Student: The target is a transpeptidase from Alphaproteobacteria: MKKNIIEIFSKSKQLKWMGKIFPCNIGSGGITENKVEGDKCTPRGTYPLREIMYRHDRINKIHTKLKKRRIEKNFKWCDDPKDINYNKFLIGQYKASCENLWRKDNIYDLVVIIGYNDEPVIPYKGSAIFMHSEGSKKSHTKGCISLSVKHLIYIVENIEENTLVKII

The starting minibinder is: NDDDDEEERRYAEILARLLQAFQNGQMSKKQFMAVIRAMLSDDDYPPGIRRFMRKILYDLERQ

Predicted starting complex, target first:
Amino acid sequence: MKKNIIEIFSKSKQLKWMGKIFPCNIGSGGITENKVEGDKCTPRGTYPLREIMYRHDRINKIHTKLKKRRIEKNFKWCDDPKDINYNKFLIGQYKASCENLWRKDNIYDLVVIIGYNDEPVIPYKGSAIFMHSEGSKKSHTKGCISLSVKHLIYIVENIEENTLVKII
Amino acid sequence: NDDDDEEERRYAEILARLLQAFQNGQMSKKQFMAVIRAMLSDDDYPPGIRRFMRKILYDLERQ
Repeated sequence: MKKNIIEIFSKSKQLKWMGKIFPCNIGSGGITENKVEGDKCTPRGTYPLREIMYRHDRINKIHTKLKKRRIEKNFKWCDDPKDINYNKFLIGQYKASCENLWRKDNIYDLVVIIGYNDEPVIPYKGSAIFMHSEGSKKSHTKGCISLSVKHLIYIVENIEENTLVKII
Repeated sequence: NDDDDEEERRYAEILARLLQAFQNGQMSKKQFMAVIRAMLSDDDYPPGIRRFMRKILYDLERQ
């Protein structure tokens, strides 16, 4: 059971798993049980991990039991709370507001998709909740969990398919 | 005017999905009310839908 649950302690900004403790950051709005799109809060709860996405041009090789996908320049994630594709992965041009997953900075060099608000997707309940790499500045996020790319690689390479993340 | 009707139908469908999620226990009362307040700050919603959303908040605040 212990290796099946990654624990994020929002108050101490620590990720605890398999006897290891890694520093991490959360949303600038802190933790909430009542997340709304745009509130910059990290959602309290326990969620599955869906897949990883990574910059193949920046990370040579990753071994993981999760589904993995190379990020391409036209990869997007819809964050428009009114859109039919809200909180879904998309490829190519799209009419609604989306994040571009191919970024100039390093925060999406490695991304783990957290299964928040995705089965089913409920409008406005929040979108694009990831565990992702840190950029050049160590700072709070807009709701995601961030940690060093070295620590995130360790996690994804030792994870099991049924591993959950518990945000406390 | 067909475009206006389609847009209003889409907004009504969003609100209906939220009401269903709340009724099914997939959203707390507090979260549902916070979402409705966020929608009211969005200028895209037609006046009729806005009035209905305000009534929802009023009724829930009195429970």

Tutor: All structures and changes in binding here are predictions, not measurements.

Student: What does p.Lys30Leu/p.Gln31Ile do in the binder's second helix?

Tutor: Lys30 grazes target Asn34, while Gln31 lies against target Asn34 and Lys125 and hydrogen-bonds to the target's Lys35 backbone. The design is a much poorer predicted binder, with no reliable placement. Isoleucine cannot make that side-chain bond, which may matter, though either replacement could be responsible.

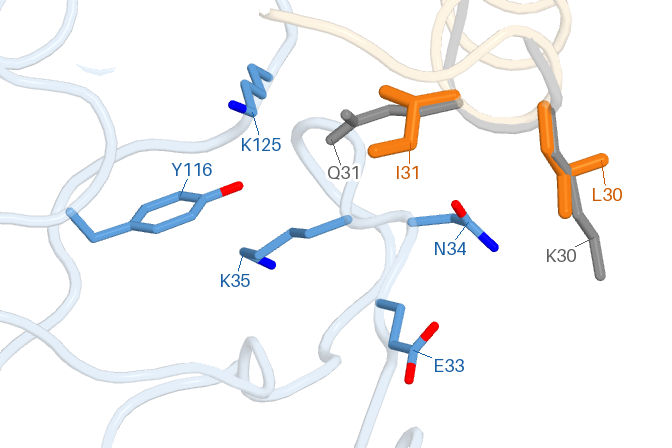
p.Lys30Leu/p.Gln31Ile near target Asn34, Lys35 and Lys125, with old side chains gray, new ones orange and target residues blue. Here and below, any dashes link polar atoms that lie close in one sampled model; some don't hold up in repeat predictions, and the text doesn't count them.

Student: And p.Ala34Phe, in the same helix?

Tutor: Binder Ala34 just brushes target Val36. Predicted binding hardly changes. The ring and binder Gln31 now rest against Val36, but Gln31 leaves target Lys125, so gain and loss may cancel.

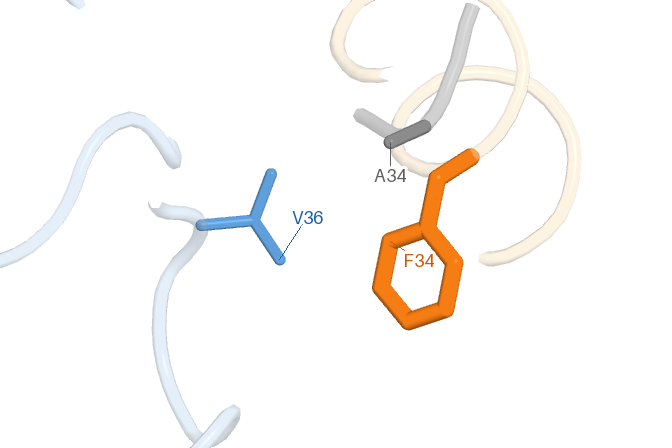
p.Ala34Phe beside target Val36.

Student: What about p.Gln26Tyr/p.Val35Ile?

Tutor: Gln26, in a binder loop, touches target Ile122 and bonds through its backbone to target Lys125. Val35, in helix two, meets target Val36 and Tyr124. This design is predicted to bind more tightly and becomes the running best. Those contacts persist, while Tyr26 also reaches target Pro120 and Ile35 reaches Lys125. The larger side chains probably bury more surface, though their contributions cannot be separated.

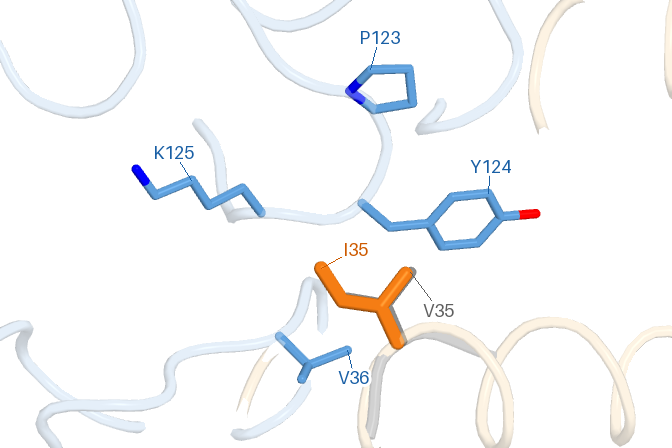
p.Val35Ile among target Val36, Tyr124 and Lys125.

Student: From there, how does p.Arg17Phe/p.Lys30Glu fare?

Tutor: Arg17, in helix one, hydrogen-bonds to the target's Val121 backbone and lies against its Pro123. Lys30 touches target Asn34. The pair is predicted to bind far more weakly. Phe17 meets target Ile122 and Pro123 without the bond, Glu30 only grazes Asn34, and binder Ile35 loses target Val36. Which change matters is unclear.

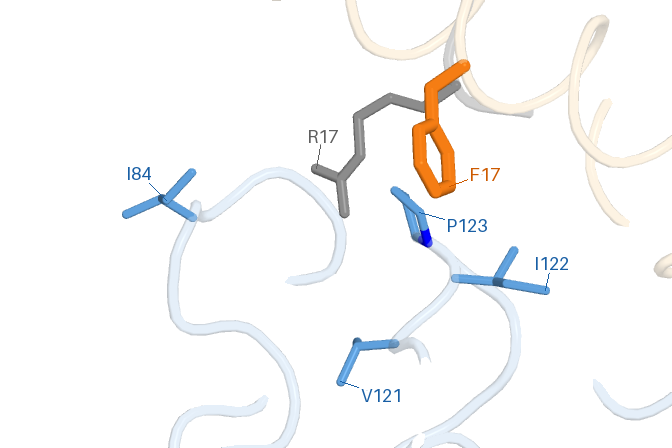
p.Arg17Phe near target Val121, Ile122 and Pro123.

Student: And p.Gln31Ala/p.Ile35Leu?

Tutor: Gln31 bonds to target Asn34 and Lys35 and touches Lys125, while Ile35 meets target Val36, Tyr124 and Lys125. The result is a much poorer predicted binder. Leu35 keeps those neighbors, but Ala31 merely brushes Asn34. Binder Leu18 loses target Pro123, and binder Tyr26 and Ser28 lose their hydrogen bonds. I suspect the missing glutamine, though this pair cannot establish that.

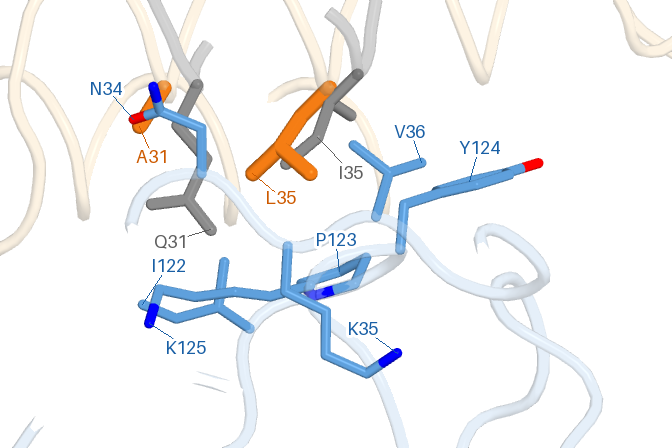
p.Gln31Ala/p.Ile35Leu near target Asn34, Lys35, Val36, Tyr124 and Lys125.

Student: What happens with p.Met27Ile/p.Lys55Arg?

Tutor: Loop residue Met27 touches target Ile122, and Lys55, in helix three, has no lasting target contact. Predicted binding is about the same. Ile27 keeps Ile122 and adds target Lys125, while Arg55 stays clear. Both replacements preserve the side chain's character, which may explain the tolerance.

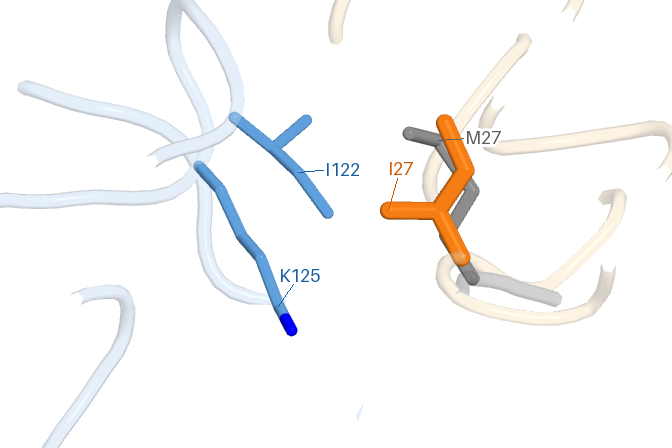
p.Met27Ile beside target Ile122 and Lys125.

Student: How about p.Arg17Lys/p.Lys30Phe?

Tutor: Arg17 has its bond to target Val121 and contact with Pro123, and Lys30 touches target Asn34. The design is a comparable predicted binder. Lys17 keeps only Pro123, and Phe30 skims Asn34. The Val121 bond thus looks dispensable, and its loss alone is unlikely to explain p.Arg17Phe/p.Lys30Glu.

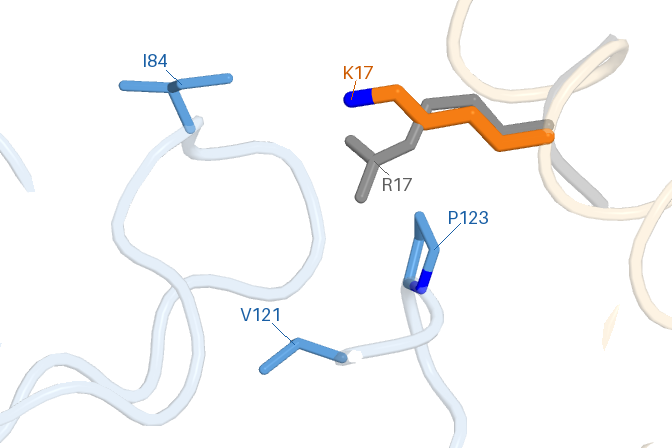
p.Arg17Lys near target Val121 and Pro123.

Student: What does p.Tyr11Glu/p.Ile14Phe do in helix one?

Tutor: Both original residues lie against target Lys82, and Ile14 also meets target Pro123. The design is predicted to bind much more weakly. Glu11 forms a salt bridge with Lys82, and Phe14 adds target Tyr124. However, binder Asp42 and Asp44 lose their bridges to Lys82, and Arg17 leaves Pro123. The new acid may compete for the lysine, or the ring may crowd the site.

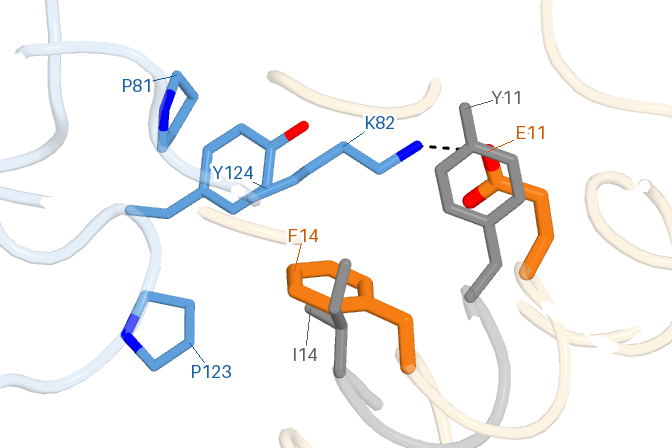
p.Tyr11Glu/p.Ile14Phe near target Lys82, Pro123 and Tyr124.

Student: And p.Gln31Ala by itself?

Tutor: Gln31 spans target Asn34, Lys35 and Lys125. Without it, the design is a far poorer predicted binder. Alanine keeps the Asn34 contact and backbone bond but loses the other partners. Binder Tyr26 also loses its bond to Lys125, and Ile35 leaves target Val36. Glutamine's reach and amide apparently steady this whole region.

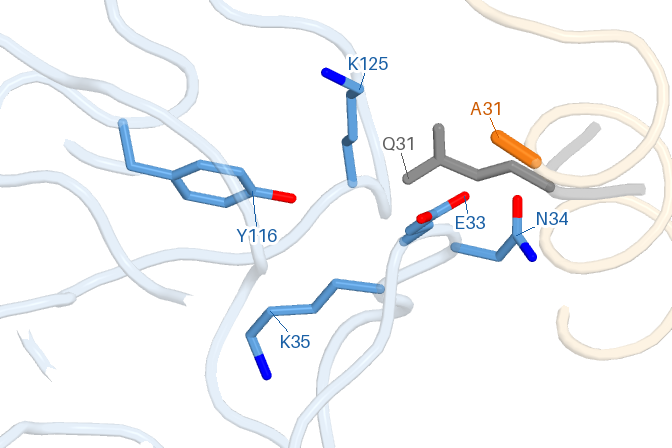
p.Gln31Ala near target Asn34, Lys35 and Lys125.

Student: What of p.Arg17Tyr?

Tutor: Arg17 engages target Val121 and Pro123. Predicted binding stays level. Tyrosine retains both, including the hydrogen bond, and adds target Ile122, so neither positive charge nor aromatic bulk seems decisive here.

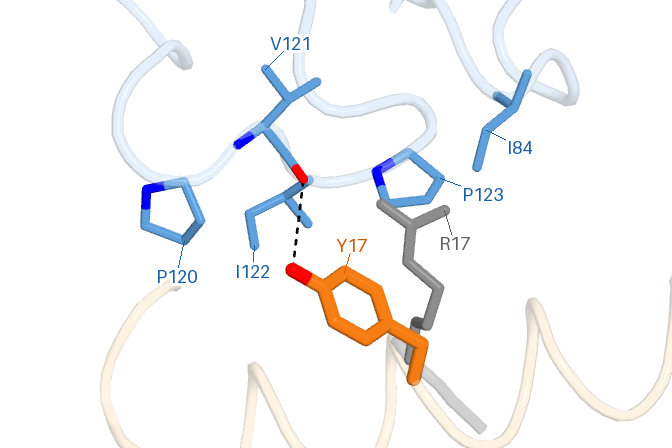
p.Arg17Tyr beside target Val121, Ile122 and Pro123.

Student: How does p.Leu18Glu/p.Ala38Gln turn out?

Tutor: Leu18, in helix one, rests on target Pro123, and Ala38, in helix two, grazes target Val36. The design is predicted to bind far more weakly and has no dependable docked position. Burying a charge against proline is plausibly costly, but the larger Gln38 could also interfere.

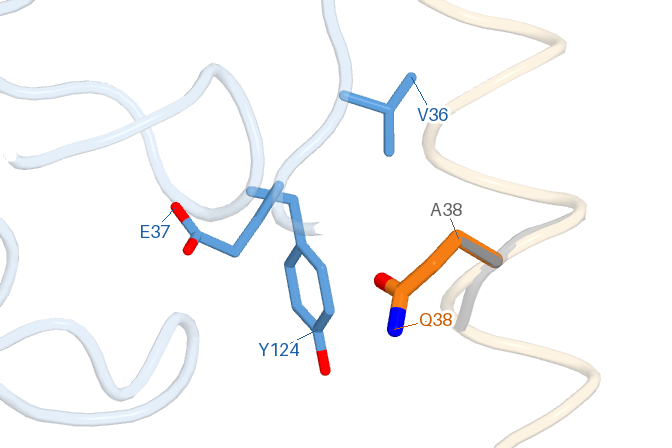
p.Ala38Gln near target Val36, Glu37 and Tyr124, with the variant laid onto the running best's pose.

Student: And p.Ile14Glu?

Tutor: Ile14 sits against target Lys82 and Pro123. This is a much poorer predicted binder, whose placement is uncertain. Despite the lysine's positive charge, the spot probably needs a nonpolar group against the proline ring and the lysine's hydrocarbon stem.

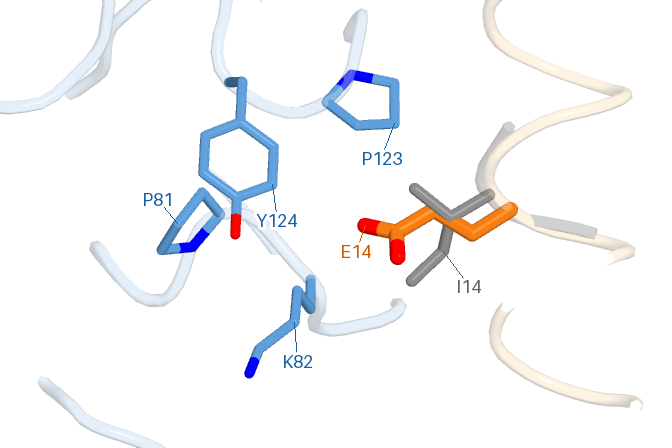
p.Ile14Glu near target Lys82 and Pro123.

Student: What about p.Ile14Val/p.Met27Ala?

Tutor: Ile14 contacts target Lys82 and Pro123, and Met27 contacts target Ile122. There is little change in predicted binding. Val14 keeps both partners, whereas Ala27 has no persistent contact. A smaller hydrophobic residue seems sufficient at 14, and position 27 appears to contribute little.

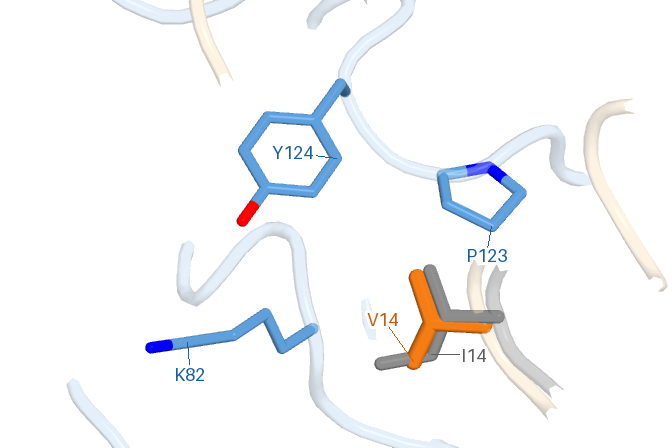
p.Ile14Val beside target Lys82 and Pro123.

Student: What does p.Leu18Val do?

Tutor: Leu18 lies against target Pro123. The design is predicted to bind much more tightly and becomes the running best. Valine touches the same proline, so the contacts do not explain the gain. Perhaps the shorter side chain lets the helix settle more comfortably.

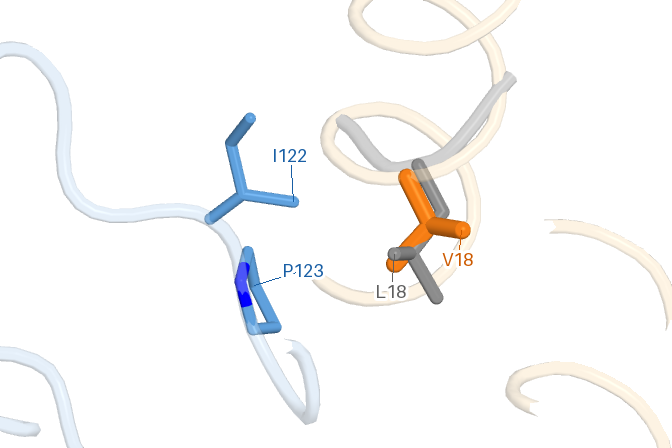
p.Leu18Val beside target Ile122 and Pro123.

Student: Building on that, p.Phe22Tyr?

Tutor: Phe22, in helix one, makes no sustained target contact. The design is a similar predicted binder. Tyrosine makes none either, so its hydroxyl presumably finds no target partner.

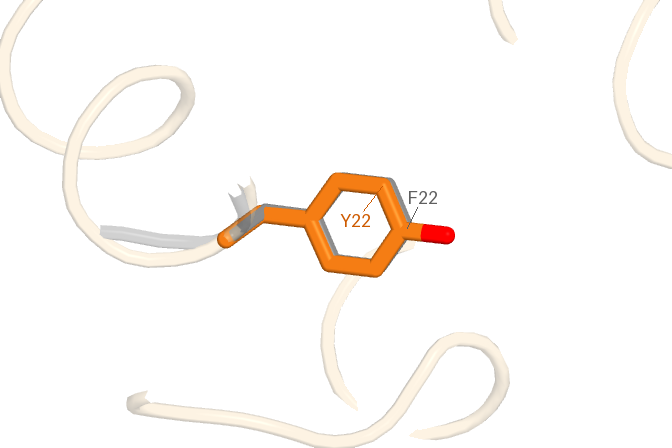
p.Phe22Tyr, with no target residue close enough to draw.

Student: And p.Glu6Ala/p.Ala16Leu?

Tutor: Both positions are in helix one, off the interface. Predicted binding is essentially unchanged. The new residues also stay off the target, and both generally suit a helix.

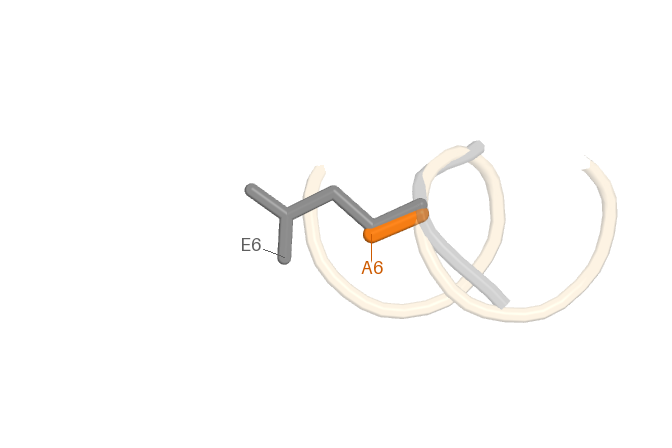
p.Glu6Ala, with no target residue within drawing range.

Student: How does p.Lys30Asp fare?

Tutor: In the running best, Lys30 only brushes target Asn34. The design is predicted to bind about as tightly. Aspartate brushes it too, suggesting that this peripheral position tolerates a reversed charge. The result for p.Arg17Phe/p.Lys30Glu, made before Val18 was present, remains unexplained.

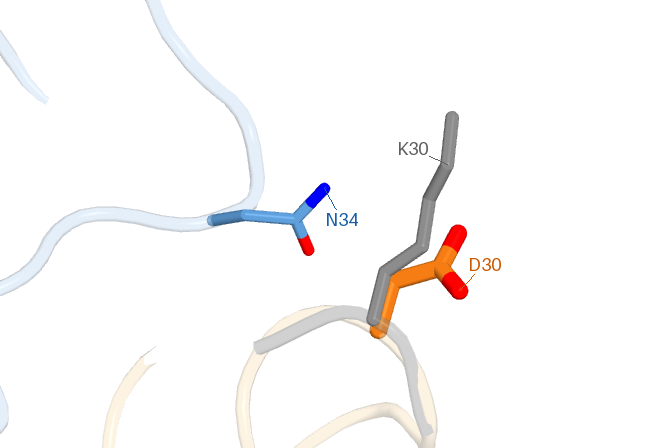
p.Lys30Asp near target Asn34.

Student: And p.Tyr58Ser?

Tutor: Tyr58, in helix three, has no stable contact with the target. Predicted binding holds steady. Serine has none either, which probably explains why losing the ring matters little.

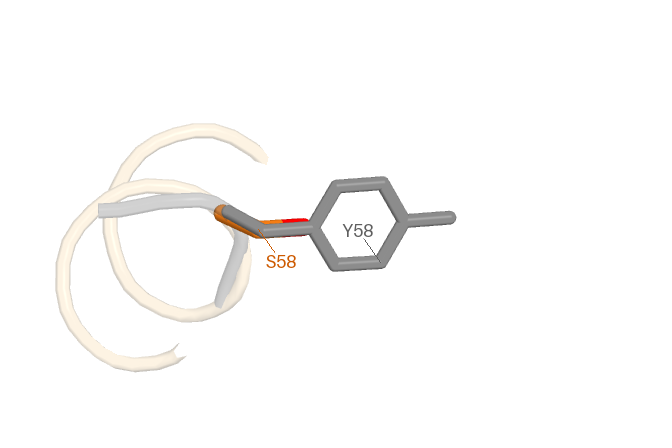
p.Tyr58Ser, with no target residue near enough to show.

Student: Which design is best overall?

Tutor: The one carrying p.Leu18Val/p.Gln26Tyr/p.Val35Ile, a far better predicted binder than the start, with a confidently modelled interface: NDDDDEEERRYAEILARVLQAFQNGYMSKKQFMAIIRAMLSDDDYPPGIRRFMRKILYDLERQ

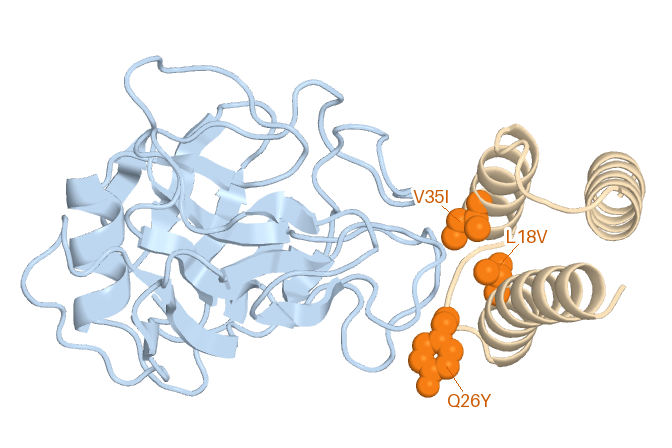
The final complex, with the target pale blue, the binder pale orange and the side chains from p.Leu18Val/p.Gln26Tyr/p.Val35Ile as orange spheres.

Student: What does this target want from a binder?

Tutor: The predictions favor well-fitted nonpolar side chains along the target loop from Pro120 to Lys125. On the binder, that means isoleucine or valine at 14 and valine at 18, both against Pro123, plus Tyr26 and Ile35, which help as a pair. Binder Ala21 and Met39 also line this loop, though neither is varied.

They also favor keeping binder Gln31, whose amide reaches the target's Lys35 backbone while Ser28 bonds to target Asn34. Around target Lys82, the best model has binder Tyr11 and Tyr45 alongside, Arg10 bonding to its backbone, and Asp42 and Asp44 pairing with its charge, although none of these is tested alone.

They disfavor shortening Gln31 to alanine or putting an acid at 14. With less certainty, since these come in pairs, they disfavor an acid at 11 or 18, a ring at 14, and p.Arg17Phe/p.Lys30Glu. Other replacements at 17, 27, 30 and 34 add or drop contacts with little predicted effect, so an extra contact is not enough to make a better design.